# Shaping a Minibinder for a DUF3047 Protein

The target, a DUF3047 domain-containing protein from Paracoccaceae: MIKAKLISLLMFLCSWTYIAADQVDFSDGWREQRFSLFSSNEFEPSGEILGIGSDGTVSMFWSRLPARLWGSNQARWDWEVTSSVPPTDLTLKGGDDRNLSVYFVFMPETSIPAANAKLTDLLGDDSARILMYVWGGNHMRGDILPTPYLNELGRTLILRPASTGQASERVNLRTDFQRAFGTEPTGLVGIAISADSDDTDTQIRARVSNLRIETAR

The starting minibinder, 69 residues long: MTKRVRLYAAIVKNLLIAKNAAKVLRDNSGGEVAAAYEKIVDALDYLIIIFAYEVKRHGDDPPTEDDEQ

Backbone model:
């Protein structure tokens, strides 16, 4: 009786610690960044779930990753959109509304900033590279587009065209980085999530949940 | 460059100067004083992103009548 309970507890503890090591908690260490004084999304973090409202607005919710995750090469998450912007051309400035963007920020080990680095330190380095996975636009799943505001540093990867619904995503960051930039990935130092409805003056209602940062062999 | 974009760029330049000064004060302080300068650096960083984005967003806009004064 006691031995069986101890074995079950040990198996549960091992499973719990493995899962907790790579799970994102949106209530811990995440911050909002606006792109104008008067435009802000509504972000509702609650553990593993991030609620998102965008009503003619745009802003970003972002976090640094701990050093133990900088070698990660896979990510997965669930997302849902219940109110969508229209299909737009994501290659244009000023007309590029999209429901959700999930950004992965990469930097070389020699450029990785200290633990208290600021967003400008991460994005002001010419060695930074950003993969931006998008639900939105008038493009096709698998399209790789330029990212107008990020120039050479960013590439947009389309996962879903503008629509409503729900889906689970699993991305191979190594493969996608190689396709986008032609090199092996550097260290994964940050993640961000945004919604953008400020050009079409429309509403987005969405969620991101169960975001996991992983290393696959 | 329009007059509006020049004003945004001026704001960015001066915010960067202020952030760099605050970083030096933080790095030469300890305890609660250093923590206070850290918050100042965070606020300046946040504002720099906002105005830098406006510069990038409008950098190619043609001049308006107000820009020619």
């Amino acid at each position: 009786m006691i031995k069986a309970k101890l074995i079950s507890l040990l198996m549960f503890l091992c499973s719990w610690t493995y899962i907790a090591a790579d799970q994102v908690d949106f209530s811990d260490g995440w911050r909002e960044q606006r792109f104008s004084l008067f435009s802000s999304n509504e972000f509702e973090p609650s553990g593993e779930i991030l609620g998102i409202g965008s009503d003619g607005t745009v802003s970003m919710f972002w976090s640094r990753l701990p050093a133990r995750l900088w070698g990660s090469n896979q990510a997965r998450w669930d997302w849902e959109v219940t109110s969508s912007v229209p299909p737009t051309d994501l290659t244009l400035k000023g007309g590029d509304d999209r429901n959700l963007s999930v950004y992965f920020v990469f930097m070389p080990e020699t450029s990785i900033p200290a633990a208290n680095a600021k967003l400008t330190d991460l994005l002001g380095d010419d060695s930074a590279r950003i993969l931006m996975y998008v639900w939105g636009g008038n493009h096709m799943r698998g399209d790789i587009l330029p990212t107008p505001y990020l120039n050479e540093l960013g590439r947009t990867l389309i996962l879903r065209p503008a629509s409503t619904g729900q889906a689970s995503e699993r991305v191979n960051l190594r493969t996608d980085f190689q396709r986008a930039f032609g090199t092996e990935p550097t260290g994964l130092v940050g993640i961000a999530i945004s919604a953008d409805s400020d050009d079409t003056d429309t509403q987005i209602r969405a969620r991101v949940s169960n975001l996991r940062i992983e290393t696959a062999r | 460059m329009t007059k509006r974009v020049r004003l945004y760029a001026a704001i960015v330049k001066n915010l960067l100067i202020a952030k760099n000064a605050a970083k030096v004060l933080r790095d030469n302080s300890g305890g609660e004083v250093a923590a206070a300068y850290e918050k100042i650096v965070d606020a300046l960083d946040y504002l720099i992103i906002i105005f830098a984005y406006e510069v990038k967003r409008h950098g190619d806009d043609p001049p308006t009548e107000d820009d020619e004064q």

The site spans three patches of the target: Gln33 to Leu37, the stretch around Lys118 and Thr120, and the loops bearing Lys93 and Tyr149. The binder's second helix makes most of the contacts, with a few from its first.

All structures here are computed, and every effect on binding is a judgment drawn from a modelled interface, not a measurement. Each round mutates the incumbent, the best design so far, and is compared with it.

## The middle of the second helix

Binder Tyr46 rests against target Gln33 and Arg34. What affinity change is expected with glutamate in place of Tyr46?

An increase, and this variant becomes the incumbent. Glu46 keeps both contacts and the position's backbone hydrogen bond to Gln33. It adds a hydrogen bond to the Arg34 backbone, and its negative charge probably suits that arginine.

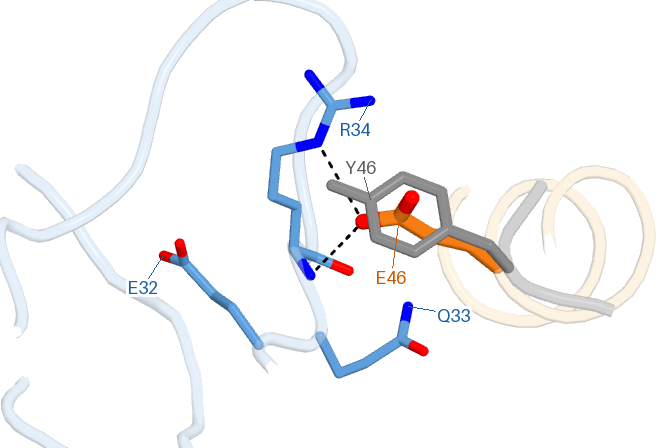
Glutamate (orange) in place of Tyr46 (gray), with target Glu32, Gln33 and Arg34 in blue. The close-ups each come from a single predicted structure, whose polar contacts are dashed; the text follows the consensus of the predictions, so the two can differ.

Binder Ile48 touches target Thr120, Ile49 sits among Gln33, Phe35, Leu119 and Thr120, and Ile50 lies along Arg34 to Leu37. Is any binding penalty predicted for asparagine in place of Ile48, leucine in place of Ile49 and valine in place of Ile50?

Yes, a large one. The variant cannot be placed reliably on the target. Reshaping three adjacent nonpolar side chains may spoil the fit, but no single mutation can be blamed.

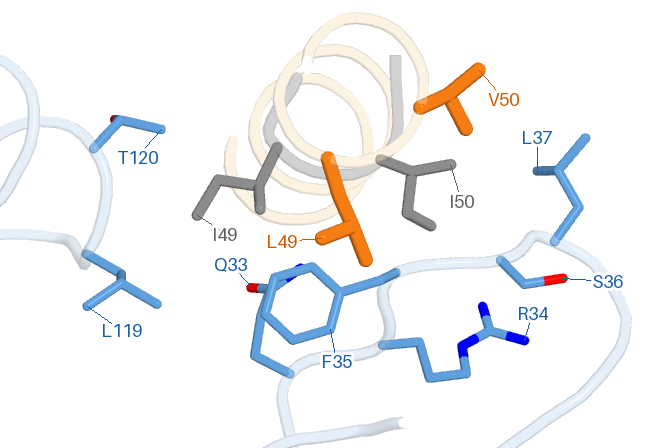
Leucine and valine in place of Ile49 and Ile50, overlaid on the incumbent's pose near target Phe35, Leu37 and Leu119.

Binder Asp45 hydrogen-bonds to target Thr120 and to the backbone of Leu119 and Thr120, while Glu46 and Ile50 meet the Gln33 to Leu37 patch. Is serine in place of Asp45, with arginine in place of Glu46 and valine in place of Ile50, worth pursuing?

No, it is predicted to bind far worse, and no dependable pose emerges. Removing two acids near target Lys118 and Arg34 is one plausible cause.

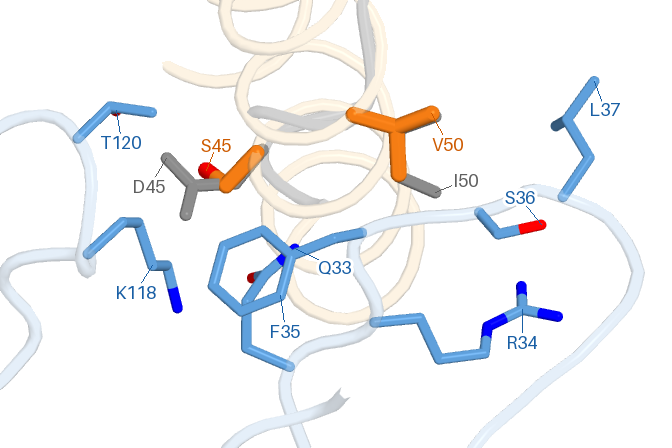
Serine in place of Asp45 and valine in place of Ile50, overlaid on the incumbent's pose near target Phe35, Lys118 and Thr120.

Binder Asp45 and Ile49 both meet target Leu119 and Thr120, and Lys56 reaches target Lys93 and Tyr149. How does binding look with tyrosine in place of Asp45, leucine in place of Ile49 and leucine in place of Lys56?

Poor: modelled binding deteriorates sharply, leaving the pose uncertain. A bulky ring may not fit where the aspartate sat, though the other mutations could also contribute.

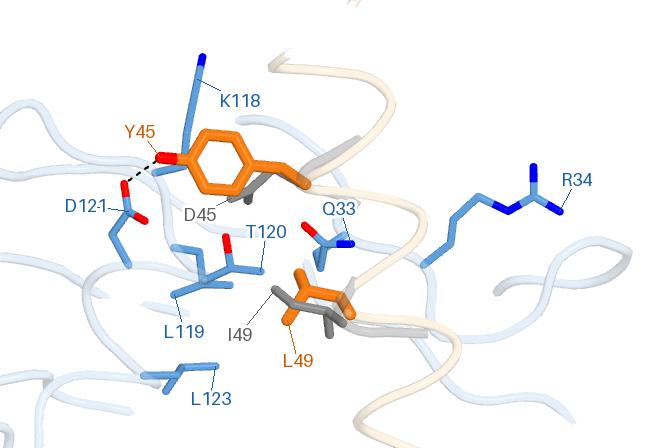
Tyrosine in place of Asp45 and leucine in place of Ile49, near target Gln33, Lys118, Leu119 and Thr120.

## Toward the ends of the second helix

Binder Gly59 has no lasting contact with the target. What is the expected affinity change for glutamate in place of Gly59?

An increase, so Glu59 joins Glu46 in the incumbent. It forms a salt bridge with target Lys93. Binder Lys56 now hydrogen-bonds to target Asn151 and sits close to Lys93, where the new acid may offset repulsion between the two lysines.

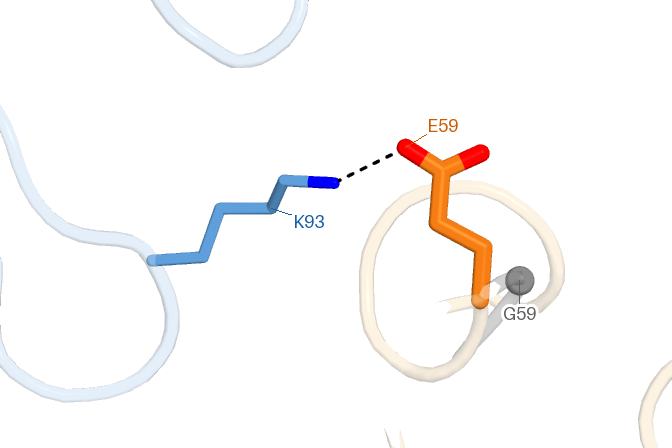
Glutamate in place of Gly59, with target Lys93.

Binder Lys39 also lacks a regular partner on the target. Does glutamate in place of Lys39 carry any binding penalty?

None is predicted, and no bonus either, so the incumbent stands. Glu39 finds no partner, which probably explains why reversing this charge matters so little.

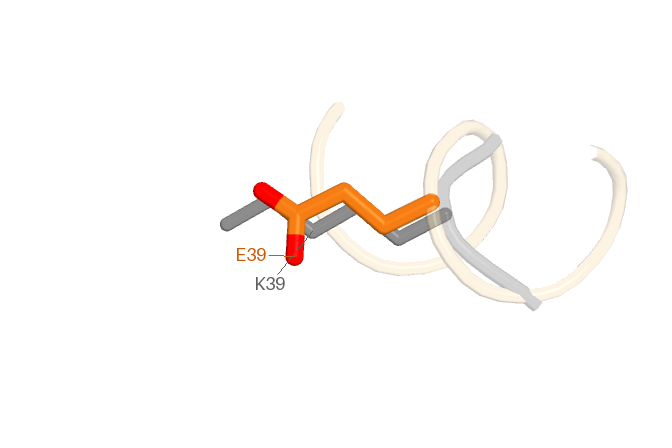
Glutamate in place of Lys39, with no target residue near enough to draw.

## Around target Lys118

Binder Asp45 lies against target Lys118 while bonding to the backbone of Leu119 and Thr120. Is glutamate in place of Asp45 worth pursuing?

No, its computed binding is weaker. Glu45 still touches Lys118 and hydrogen-bonds to Thr120, but both bonds to the backbone vanish. Binder Glu46 also loses its bond to the target's Arg34 backbone, and Ile48 its contact with Thr120. With charge unchanged, the extra carbon probably carries the carboxylate out of position.

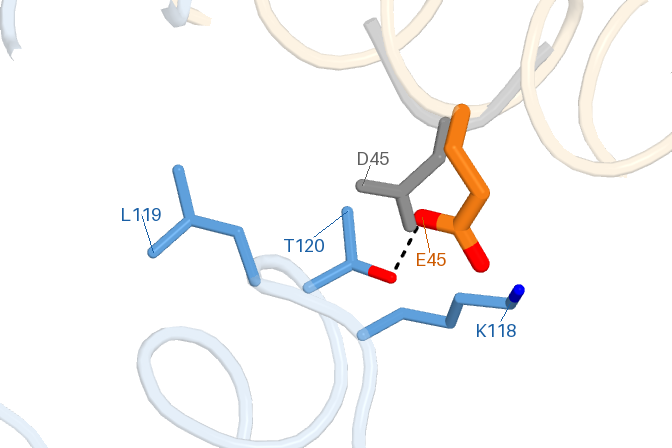
Glutamate in place of Asp45, with target Lys118, Leu119 and Thr120.

Binder Glu38 forms a salt bridge with target Lys118. How does alanine in place of Glu38 look for binding?

Unfavorable: predicted binding falls. Ala38 makes no sustained contact, and two other links to the target go, from Asp45 to the Leu119 backbone and from Glu46 to the charge on Arg34. The salt bridge may help hold the helix in position.

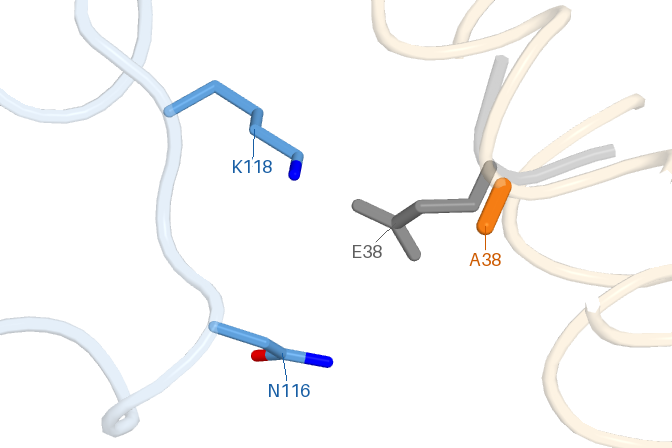
Alanine in place of Glu38, with target Asn116 and Lys118.

Binder Asp42 pairs with target Arg31 and Lys118, Asp45 bonds to Leu119 and Thr120, and Lys56 meets Lys93, Tyr149 and Asn151. What affinity change is expected from glutamate in place of Asp42, histidine in place of Asp45 and glutamine in place of Lys56?

A large decrease, with no trustworthy pose to inspect. Losing Asp45 is a reasonable suspect, given that even glutamate substitutes poorly, but this round cannot separate the three mutations.

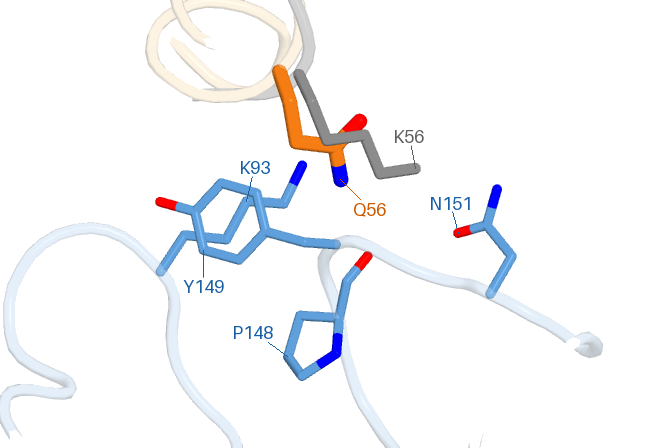
Glutamine in place of Lys56, overlaid on the incumbent's pose near target Lys93, Pro148, Tyr149 and Asn151.

Is there any binding penalty from arginine in place of Glu38, reversing a binder charge that pairs with target Lys118?

Yes, a penalty is predicted. Arg38 settles on no target residue, binder Val41 leaves Lys118, and binder Lys23 loses a salt bridge to target Asp121. As with alanine, the missing negative charge is the likely cause.

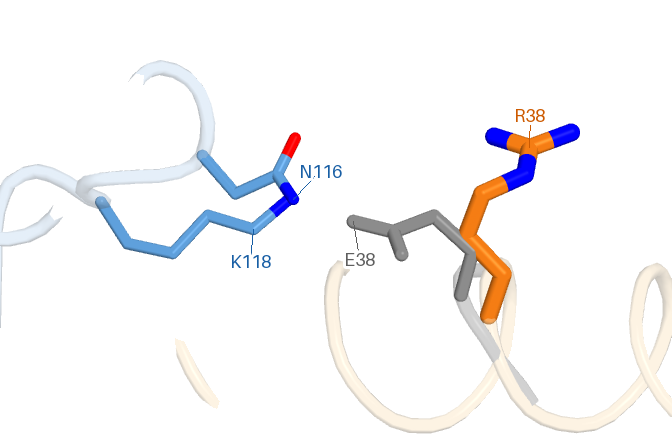
Arginine in place of Glu38, with target Asn116 and Lys118.

At the same salt bridge to target Lys118, is histidine in place of Glu38 worth pursuing?

No, it is expected to bind far worse. His38 only grazes Lys118, and the same Val41 and Lys23 contacts disappear. A mostly neutral ring presumably cannot stand in for the acid, although the contacts do not explain why it fares worse than arginine.

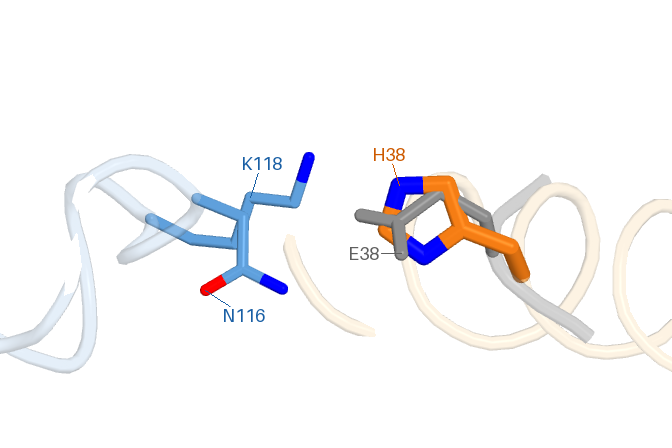
Histidine in place of Glu38, with target Asn116 and Lys118.

## The first helix and target Asp121

Binder Lys19 hydrogen-bonds to target Thr120 and pairs with Asp121, Val41 touches Lys118, and the terminal Gln69 has no stable contact. How does binding look with phenylalanine in place of Lys19, isoleucine in place of Val41 and glutamate in place of Gln69?

Promising: predicted binding improves, and all three mutations enter the incumbent. Phe19 lies across target Lys118, Thr120 and Asp121, Ile41 stays against Lys118, and Glu69 remains unengaged. Binder Asp45 and Ile49 stop packing against Thr120, and Glu46 loses its bond to the Arg34 backbone. Added nonpolar surface around Lys118 may outweigh those losses, but the credit belongs to the set.

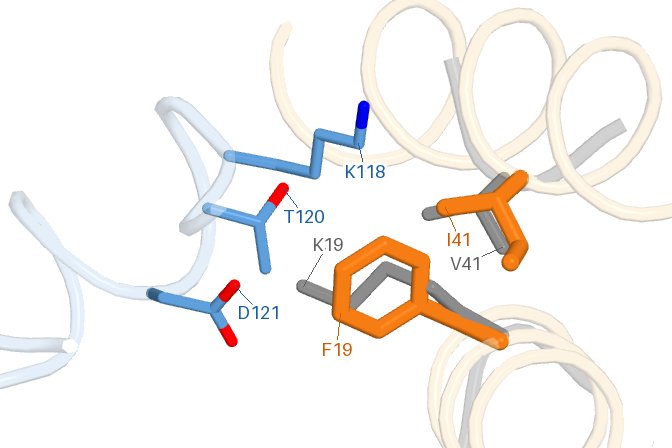
Phenylalanine in place of Lys19 and isoleucine in place of Val41, with target Lys118, Thr120 and Asp121.

Binder Lys23 makes a salt bridge with target Asp121. What is the expected affinity change for threonine in place of Lys23?

A decrease. Thr23 holds no contact with the target, probably because it has neither the reach nor the charge to pair with Asp121.

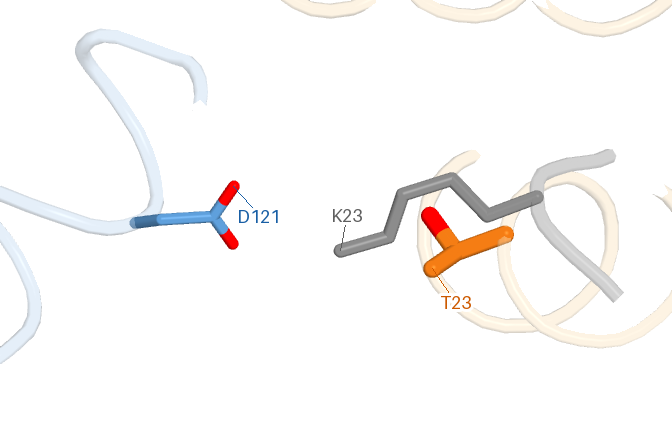
Threonine in place of Lys23, with target Asp121.

## Around target Tyr149

Binder Arg57 leans on target Tyr149. Does lysine in place of Arg57 bring any binding penalty?

Neither penalty nor bonus is computed, and Arg57 stays. Lys57 keeps the Tyr149 contact and adds salt bridges to target Asp198 and Asp199, while binder Asp45 and Ile49 lose their links to target Leu119. The gains and losses may cancel.

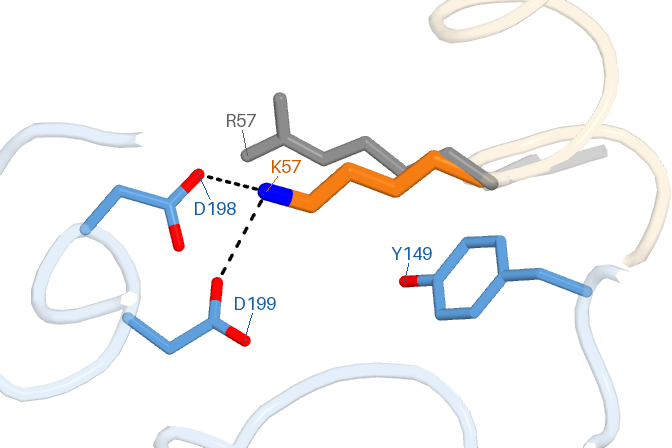
Lysine in place of Arg57, with target Tyr149, Asp198 and Asp199.

Binder Glu38 and Glu46 pair with target Lys118 and Arg34 respectively, and Arg57 touches Tyr149. Is asparagine in place of Glu38, with leucine in place of Glu46 and lysine in place of Arg57, worth pursuing?

No, modelled binding is much weaker. Asn38 and Leu46 only brush the target, though Lys57 again bridges to target Asp198 and Asp199. Since that lysine alone is neutral in effect, the loss of one or both acids is the likelier cause.

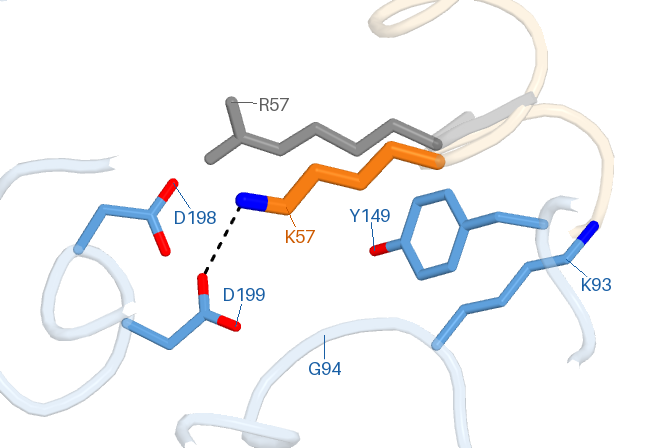
Lysine in place of Arg57, with target Lys93, Tyr149, Asp198 and Asp199.

Binder Phe19 covers target Lys118, Thr120 and Asp121, Lys56 meets Lys93, Tyr149 and Asn151, and Arg57 adjoins Tyr149. How does binding look with lysine in place of Phe19, alanine in place of Lys56 and lysine in place of Arg57?

Poor: predicted binding declines. Lys19 regains its polar links to Thr120 and Asp121, but Ala56 lacks the bond to Asn151, Lys57 scarcely reaches the target, and binder Asp60 loses a salt bridge to Lys93. Removing the ring, shortening residue 56, or both could be responsible.

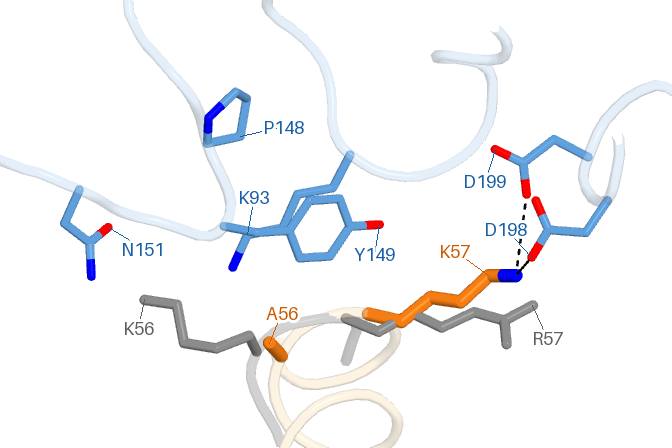
Alanine in place of Lys56 and lysine in place of Arg57, with target Lys93, Tyr149, Asn151, Asp198 and Asp199.

## The target backbone at Leu119 and Thr120

Binder Asp45 still bonds to this backbone and to the Thr120 side chain, next to target Lys118. What affinity change is expected with arginine in place of Asp45?

A steep decrease, and the binder's position becomes uncertain. Arginine's long, positive side chain cannot accept hydrogen bonds as aspartate does, and Lys118 probably repels it.

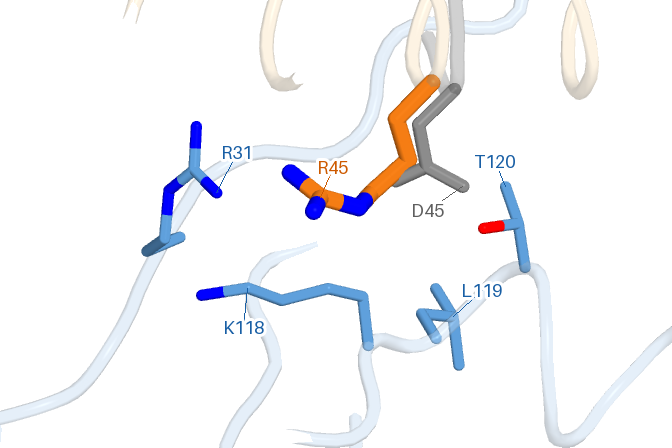
Arginine in place of Asp45, with target Arg31, Lys118, Leu119 and Thr120.

Is any binding penalty predicted for threonine in place of Asp45, at those same bonds to target Leu119 and Thr120?

Yes, a heavy one. Thr45 sits against target Lys118 and Thr120 but makes none of the hydrogen bonds, and binder Phe19 loses touch with Thr120. Similar size is apparently not enough without the carboxylate.

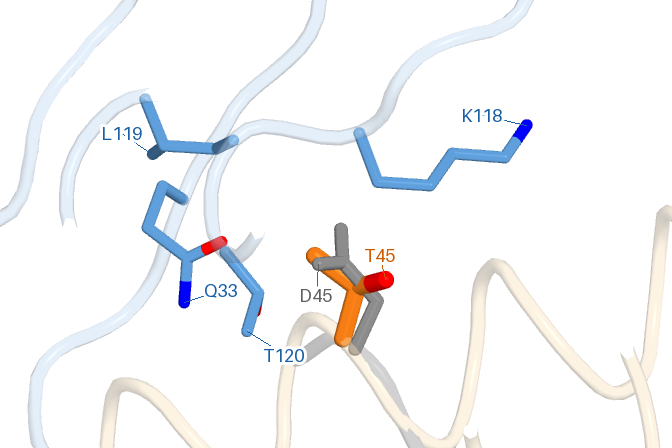
Threonine in place of Asp45, with target Gln33, Lys118, Leu119 and Thr120.

## The whole interface

The best design is the incumbent from the twelfth round, which differs from the start by Phe19, Ile41, Glu46, Glu59 and Glu69. It is predicted to bind far better than the starting minibinder, and its interface is modelled with confidence.

Its sequence: MTKRVRLYAAIVKNLLIAFNAAKVLRDNSGGEVAAAYEKIIDALDELIIIFAYEVKRHEDDPPTEDDEE

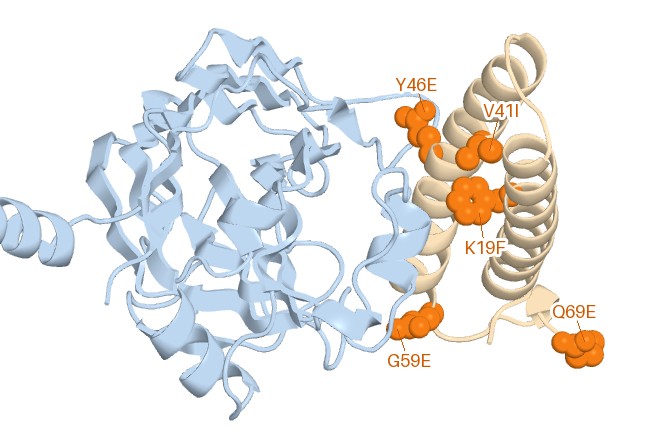
The final complex, with the target pale blue, the binder pale orange and the side chains that differ from the start as orange spheres.

## What this target wants

Above all, the predictions favor aspartate at binder position 45, where a short acid can bond to the target backbone at Leu119 and Thr120. Every variant without it does worse, even the one with glutamate.

They also favor charges matched to specific target partners: binder Glu38 with Lys118, Glu46 with Arg34, Glu59 with Lys93, and Lys23 with Asp121. Binder Asp42 and Asp60 add salt bridges to Lys118 and Lys93, though neither is tested alone.

For packing, the favored design sets binder Phe19 and Ile41 against target Lys118, and Ile48 against Thr120. Binder Ile49, Ile50, Phe51 and Tyr53 offer a largely nonpolar face to the target's Gln33 to Leu37 patch, while Lys56 reaches target Tyr149 and Asn151. Support for these choices comes only from grouped mutations or modelled contacts.

The predictions argue against replacing Asp45, removing the acid at position 38, trading Lys23 for a short neutral residue, or reshaping the three central isoleucines together. They give no reason to reverse the charge at binder position 39 or to prefer lysine over arginine at 57.